The target is an orphan protein from Pseudoalteromonadaceae.

Target sequence: MSDIQFLNVDLEIESKQDIAQLVSDLGKSAMVLHYDKDETRQLARIEANIDVTSPDSAINHLCELIESCSRNALKQWLTCTKRTFDIGFQSGRNPKCFNQALHADTLLRISAIGAGIEITLYPVE

Starting minibinder sequence: MSREEEIYRVMRRLRVKLLDYMNEVAREMGLEELTDEEYELLRRQVYPEAKERFMKKLGVEELSEEDEEIFEVYLDLIIERLRSIYEQRRRARQ

The two are predicted to dock like this:
Amino acid sequence: MSDIQFLNVDLEIESKQDIAQLVSDLGKSAMVLHYDKDETRQLARIEANIDVTSPDSAINHLCELIESCSRNALKQWLTCTKRTFDIGFQSGRNPKCFNQALHADTLLRISAIGAGIEITLYPVE
Amino acid sequence: MSREEEIYRVMRRLRVKLLDYMNEVAREMGLEELTDEEYELLRRQVYPEAKERFMKKLGVEELSEEDEEIFEVYLDLIIERLRSIYEQRRRARQ
Repeated sequence: MSDIQFLNVDLEIESKQDIAQLVSDLGKSAMVLHYDKDETRQLARIEANIDVTSPDSAINHLCELIESCSRNALKQWLTCTKRTFDIGFQSGRNPKCFNQALHADTLLRISAIGAGIEITLYPVE
Repeated sequence: MSREEEIYRVMRRLRVKLLDYMNEVAREMGLEELTDEEYELLRRQVYPEAKERFMKKLGVEELSEEDEEIFEVYLDLIIERLRSIYEQRRRARQ
């Protein structure tokens, strides 16, 4: 019988304007899982390139990378129409309570950079 | 949903179990550092089982060339995560 699991946090960003410098800056210290651009938008998915075991630690690491980006990359960040930390969980069959927390300082940090949170809960396997 | 997004979500759901599996295989093979050479040995050893689990979860009996290329990207991301864990453990022991 499987337990509920935290999977990872992915930073999802989207802009109608160019974000190549932002993606490049983040890619120096994070993994760029996907970077797609077409005539109407650019979008990217970025994940922490370190061992993280909680949403809180993963988000804090990603926030640090965003906060330390170049001036041009930060301008691109501000153009984004989506700036979201997607927290992934896999449902389990074990009827046990499952808790994950974001600390108050983390929430302030998220808000300060203008980001949001999404929770993706995958159905039982 | 695009095909690439579907593959991403399947690999995302498998990552914890695949990471555990790969760690077990690495230990059984005596791969302690996951150097570039050890990485390639591990990758070769785990590839058939990882691909089988992916195809089962995706609901297919074989992968197109394009789907397999995307799968390989995510497989490598999982192995790199294992390498990062090994590096952190090594530093903690010093």

All structures and binding outcomes here come from computed predictions, not from measurement.

## Design 1: E4H+Q88E

The starting binder is the first reference. Its Glu4 (helix 1) hydrogen-bonds to target His34, and its Gln88 (helix 3) rests against target Asp51. With E4H+Q88E, the predicted interaction is essentially undisturbed. Binder His4 keeps the hydrogen bond and adds packing. Binder Glu88 gains contacts with target Ile50 and the Asp51 backbone, but repulsion from that aspartate may offset them. Neither swap is kept, as only an improvement replaces the reference.

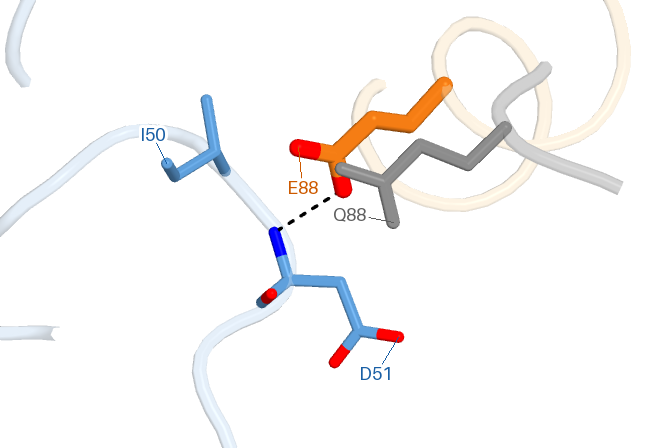
Q88E beside target Ile50 and Asp51, with the old side chain in gray, the new one in orange and target residues in blue. Only one of the repeated predictions is pictured each time, with dashes for its possible hydrogen bonds; the discussion ignores those that don't recur across predictions.

## Design 2: R13I+E80M

Binder Arg13 (helix 1) lies against target Tyr122 and hydrogen-bonds to target Gln90 and the Pro123 backbone. Binder Glu80 (helix 3) grazes target Met31. For the binder carrying R13I+E80M, predicted association is strongly disfavored relative to the reference. No reliable bound arrangement emerges. Isoleucine cannot make arginine's hydrogen bonds, but either swap could be responsible.

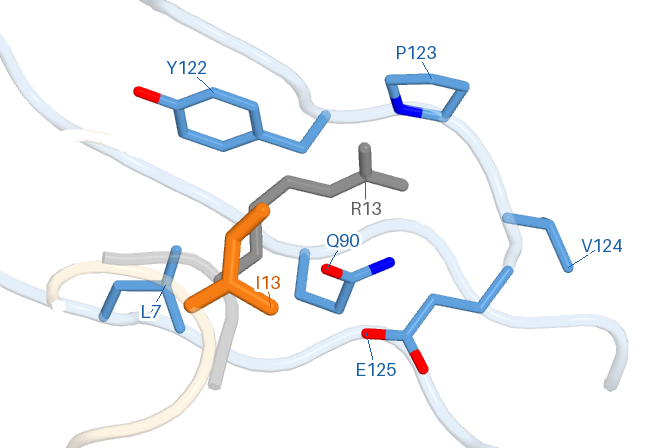
R13I near target Gln90, Tyr122 and Pro123.

## Design 3: R13Y+K57Q

These swaps replace binder Arg13, the partner of target Gln90, Tyr122 and Pro123, and binder Lys57 (helix 2), which forms a salt bridge with target Glu125. The R13Y+K57Q variant is predicted to perform worse than the reference. Its placement is uncertain, though removing two positive charges near that glutamate plausibly reduces attraction.

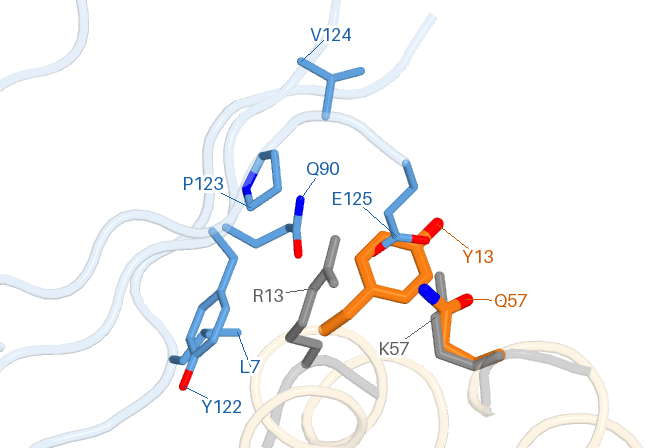
R13Y+K57Q overlaid on the reference pose, near target Gln90, Tyr122 and Glu125.

## Design 4: Y8D+L77R

Binder Tyr8 (helix 1) hydrogen-bonds to target Asp10 and leans on target Arg45, while binder Leu77 (helix 3) covers target Met31 and Leu33. Due to Y8D+L77R, the modelled interaction is severely undermined. The complex cannot be modelled with confidence. Both swaps put a charge where an uncharged side chain packed, so either may contribute.

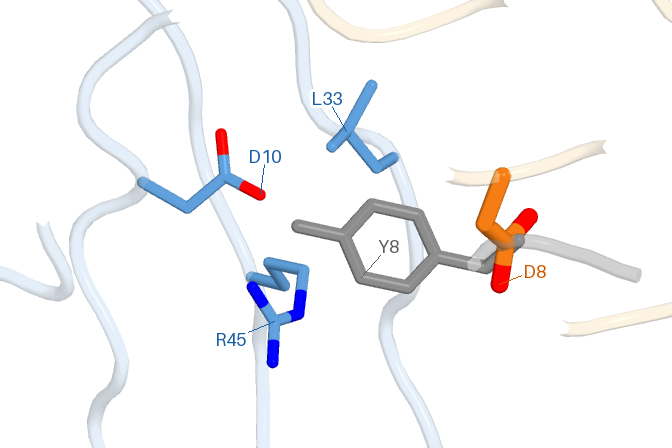
Y8D with target Asp10, Leu33 and Arg45.

## Design 5: R13H+Y74G

Histidine replaces binder Arg13 at its contact with target Gln90, Tyr122 and Pro123. Glycine replaces binder Tyr74 (helix 3), which brushes target Leu33. For the binder carrying R13H+Y74G, computed association is heavily disfavored relative to the reference. Without a dependable structure, the cause is open: histidine has less reach than arginine, and glycine may destabilize helix 3.

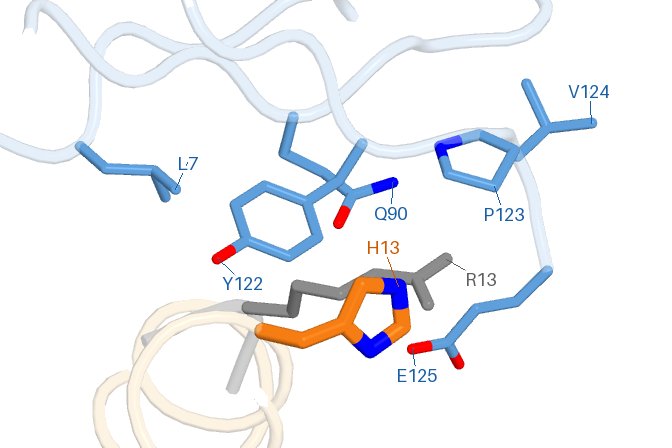
R13H beside target Gln90, Tyr122 and Pro123.

## Design 6: Y8E

This swap changes only binder Tyr8, which contacts target Asp10 and Arg45. The Y8E variant is predicted to perform far worse than the reference. It finds no well-defined binding position. Glutamate probably sacrifices the ring's packing and brings a negative charge toward target Asp10, an explanation that also fits Y8D.

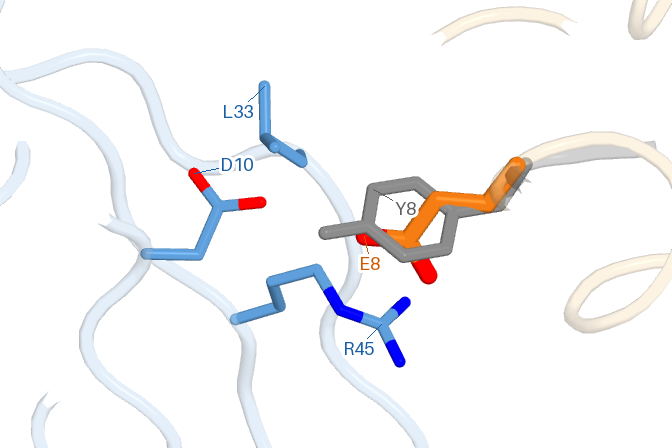
Y8E overlaid on the reference pose, with target Asp10, Leu33 and Arg45.

## Design 7: R15G

Binder Arg15 (helix 1) sits against target Asn8 and forms a salt bridge with target Glu47. Due to R15G, the predicted interaction is greatly undermined. The bound geometry is unresolved, but glycine can supply neither contact and may also loosen the helix.

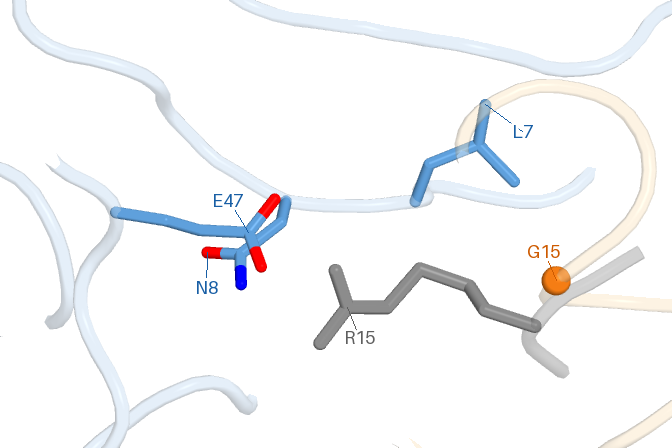
R15G with target Leu7, Asn8 and Glu47.

## Design 8: R12V+R15Q

Binder Arg12 (helix 1) hydrogen-bonds to target Asn8, Tyr122 and the Asp86 backbone, and pairs with that aspartate's charge. Binder Arg15 pairs with target Glu47. For the binder carrying R12V+R15Q, predicted association is disfavored relative to the reference. New contacts cannot be assigned reliably. Losing two cations over an acidic surface is a likely cause.

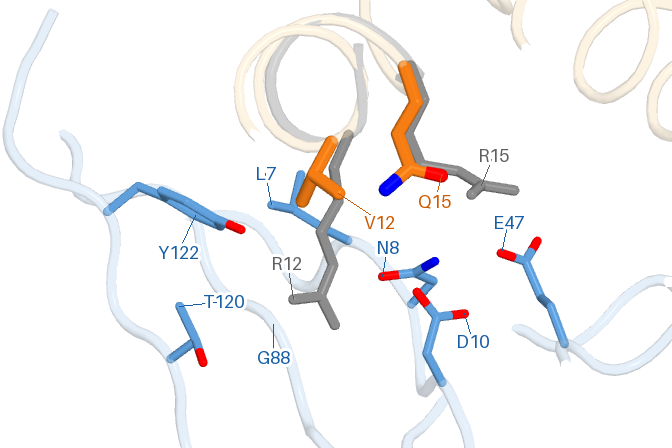
R12V+R15Q overlaid on the reference pose, near target Asn8, Asp10, Glu47 and Tyr122.

## Design 9: R13V+L77F

Binder Arg13 meets target Gln90, Tyr122 and Pro123, and binder Leu77 meets target Met31 and Leu33. The R13V+L77F variant is predicted to perform on par with the reference and is not kept. Binder Val13 touches only target Gln90, and binder Phe77 retains both hydrophobic partners. Binder Tyr8 gains some packing, while Arg15 and Val16 lose some. Arg13 is thus replaceable in this setting, although phenylalanine may be masking a cost.

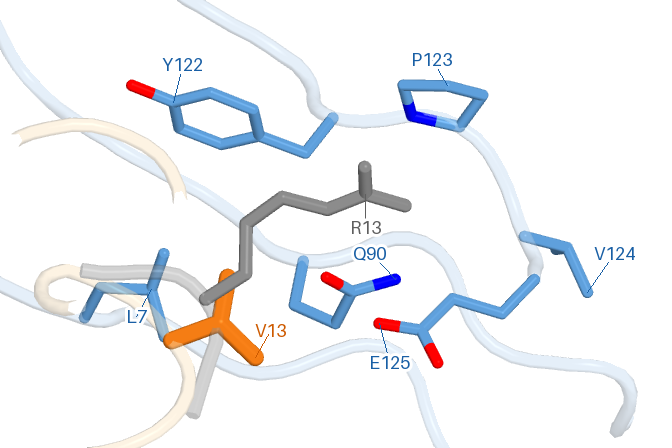
R13V near target Leu7, Gln90 and Tyr122.

## Design 10: R81K

Binder Arg81 (helix 3) hydrogen-bonds to the backbone of Ile50 in a target loop. Due to R81K, the predicted interaction is reinforced, and this design becomes the reference. Lysine keeps that bond and adds another to the target Ala48 backbone, packing against target Met31 and a salt bridge with target Glu47. Since the charge is unchanged, the gain probably reflects a better fit of the slimmer side chain.

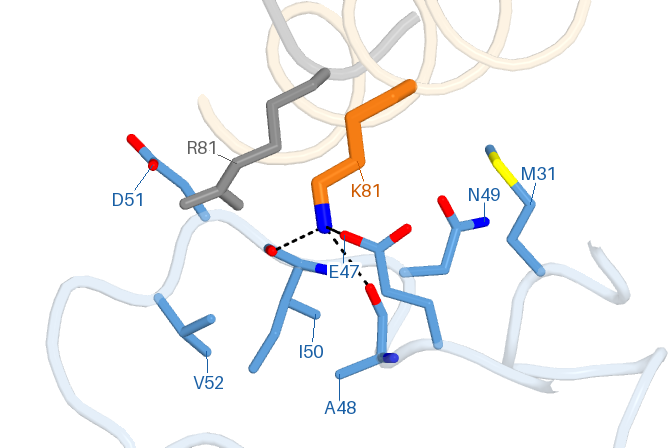
R81K among target Met31, Glu47, Ala48 and Ile50.

## Design 11: R15K+A92E

Binder Arg15 pairs with target Glu47, whereas binder Ala92 (helix 3) has no lasting target contact. For the binder carrying R15K+A92E, computed association is disfavored relative to the reference. Binder Lys15 preserves the salt bridge and Glu92 finds no steady partner. However, binder Tyr8 loses target Leu33, and binder Val16 loses target Gln5 and Leu7. Helix 1 may sit less snugly, though neither swap can be singled out.

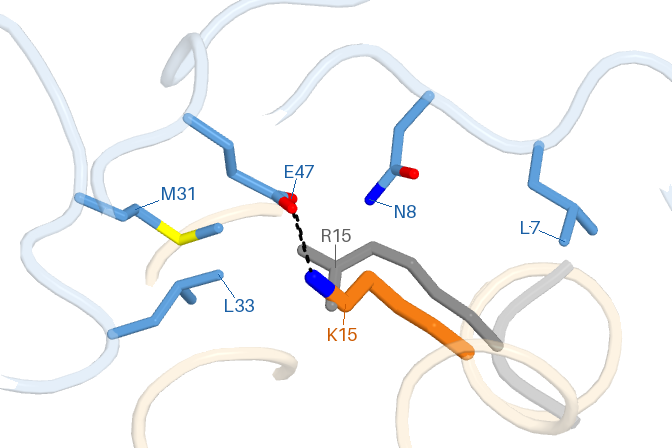
R15K with target Asn8, Leu33 and Glu47.

## Design 12: R12W+R89Y

In the reference, binder Arg12 bridges target Asp10 and Asp86 amid several hydrogen bonds, and binder Arg89 (helix 3) pairs with target Asp51. The R12W+R89Y variant is predicted to perform far worse than the reference. No trustworthy complex results. Bulky neutral rings cannot replace these salt bridges, and tryptophan may also crowd the polar site.

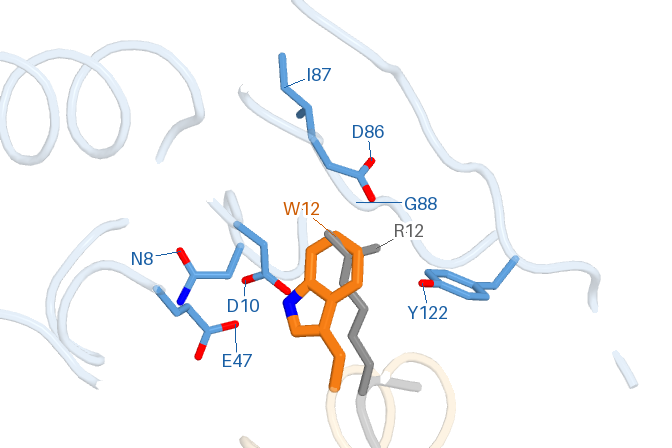
R12W among target Asn8, Asp10, Asp86 and Tyr122.

## Design 13: R9H+I78R

Binder Arg9 (helix 1) only skims target Tyr122, and binder Ile78 (helix 3) has no consistent target partner. Due to R9H+I78R, the modelled interaction is greatly reinforced, and both swaps join R81K in the reference. Binder His9 lies against target Tyr122 and hydrogen-bonds to it, while binder Arg12 gives up its own bond there. Binder Arg78 forms a salt bridge with target Glu47, and binder Arg15 gains one with target Asp10. Both the polar ring contact and the fuller charge pairing may contribute.

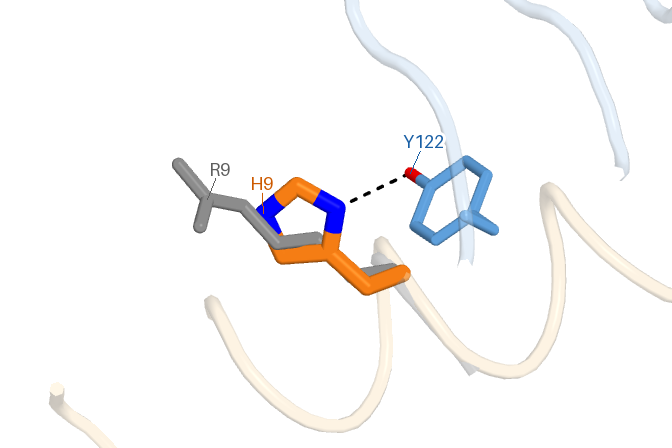
R9H beside target Tyr122.

## Design 14: H9F

Binder His9 engages target Tyr122 through both packing and a hydrogen bond. For the binder carrying H9F, predicted association is strongly disfavored relative to the reference. Phenylalanine still packs but cannot hydrogen-bond, and binder Ser84 loses its bond to the target Asn49 backbone. This suggests that histidine's polar nitrogens matter and that a ring alone is insufficient.

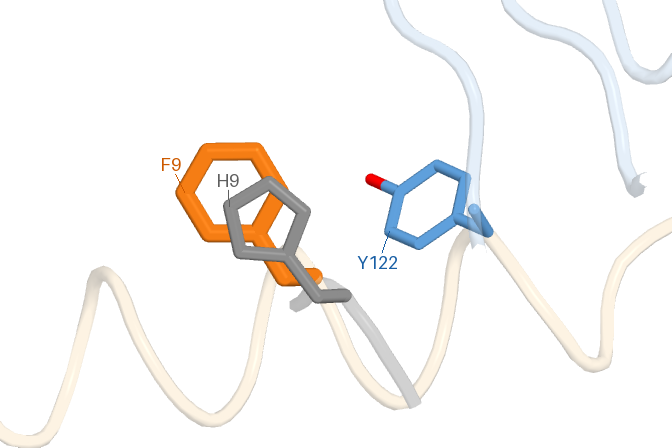
H9F beside target Tyr122.

## Design 15: R15E+Y74F

Binder Arg15 now bridges target Asp10 and Glu47 and hydrogen-bonds to target Asn8. Binder Tyr74 lightly contacts target Leu33. The R15E+Y74F variant is predicted to perform worse than the reference. Binder Glu15 keeps the hydrogen bond but loses both bridges and faces target Glu47, which also parts from binder Arg78. Binder Phe74 retains the light contact. Charge reversal is the likelier cause, although it is not tested alone.

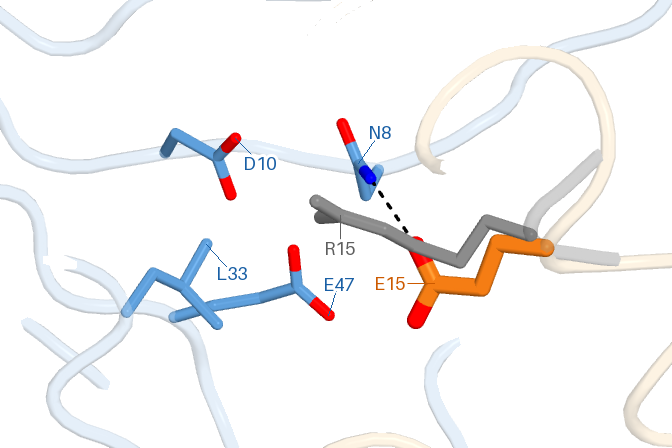
R15E with target Asn8, Asp10 and Glu47.

## Design 16: V73H+E80Q

On binder helix 3, Val73 makes no persistent target contact and Glu80 just reaches target Met31. Due to V73H+E80Q, the predicted interaction is reinforced, and both swaps enter the reference. Binder His73 hydrogen-bonds to the backbone of Leu33 in a target strand, and binder Gln80 settles against target Met31. The added bond may help, as may removing a negative charge beside a hydrophobic residue.

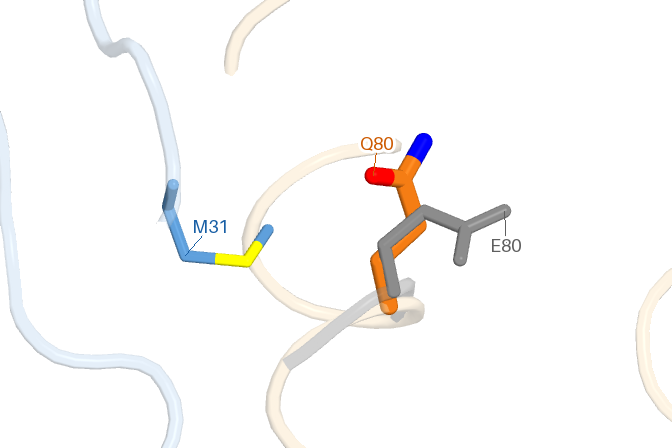
E80Q beside target Met31.

## Design 17: Y74V

Binder Tyr74 makes only glancing contact with target Leu33 and His34. For the binder carrying Y74V, computed association is disfavored relative to the reference, so tyrosine stays. Valine has no steady hold on the target, and contacts elsewhere are both gained and lost. These shifts do not clearly explain the result; a β-branched residue may suit the helix less well.

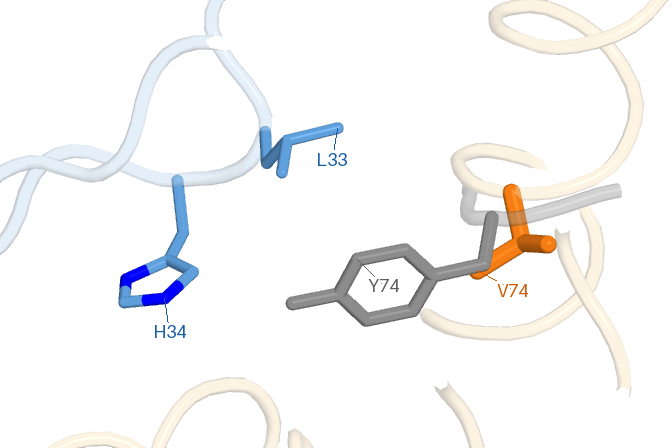
Y74V near target Leu33 and His34.

## Final design and target preferences

Design 16, carrying R9H+V73H+I78R+E80Q+R81K, is the best overall. Its complex is modelled with confidence, and its predicted binding is far better than that of the starting binder.

Final sequence: MSREEEIYHVMRRLRVKLLDYMNEVAREMGLEELTDEEYELLRRQVYPEAKERFMKKLGVEELSEEDEEIFEHYLDLRIQKLRSIYEQRRRARQ

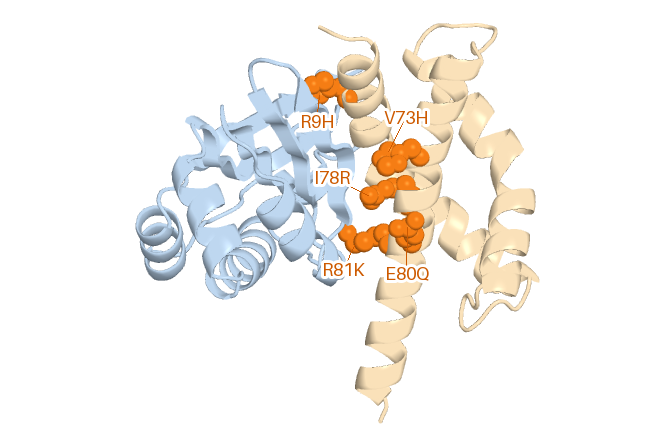
The final complex, with the target in pale blue, the binder in pale orange and side chains that differ from the start as orange spheres.

The predictions favor a binder that meets the target's acidic strands with positive charge. Binder Arg12 pairs with target Asp10 and Asp86, and binder Arg15 with target Asp10 and Glu47. Binder Arg78 and Lys81 converge on the same glutamate, with lysine preferred over arginine at position 81.

They also favor rings that can hydrogen-bond: binder Tyr8 at target Asp10 and Arg45, and binder His9 at target Tyr122. Around target Met31 and Leu33, the favored binder residues are a hydrophobe at 77, tyrosine at 74, and His73 with Gln80, which are tested only together. Binder Arg13 makes many contacts, yet valine is tolerated there alongside L77F.

The predictions argue against acidic residues at binder positions 8 and 15, phenylalanine at 9, valine at 74 and glycine in the contacting helices. On the weaker evidence of paired swaps, they also disfavor neutral replacements for binder Arg12 and arginine at position 77.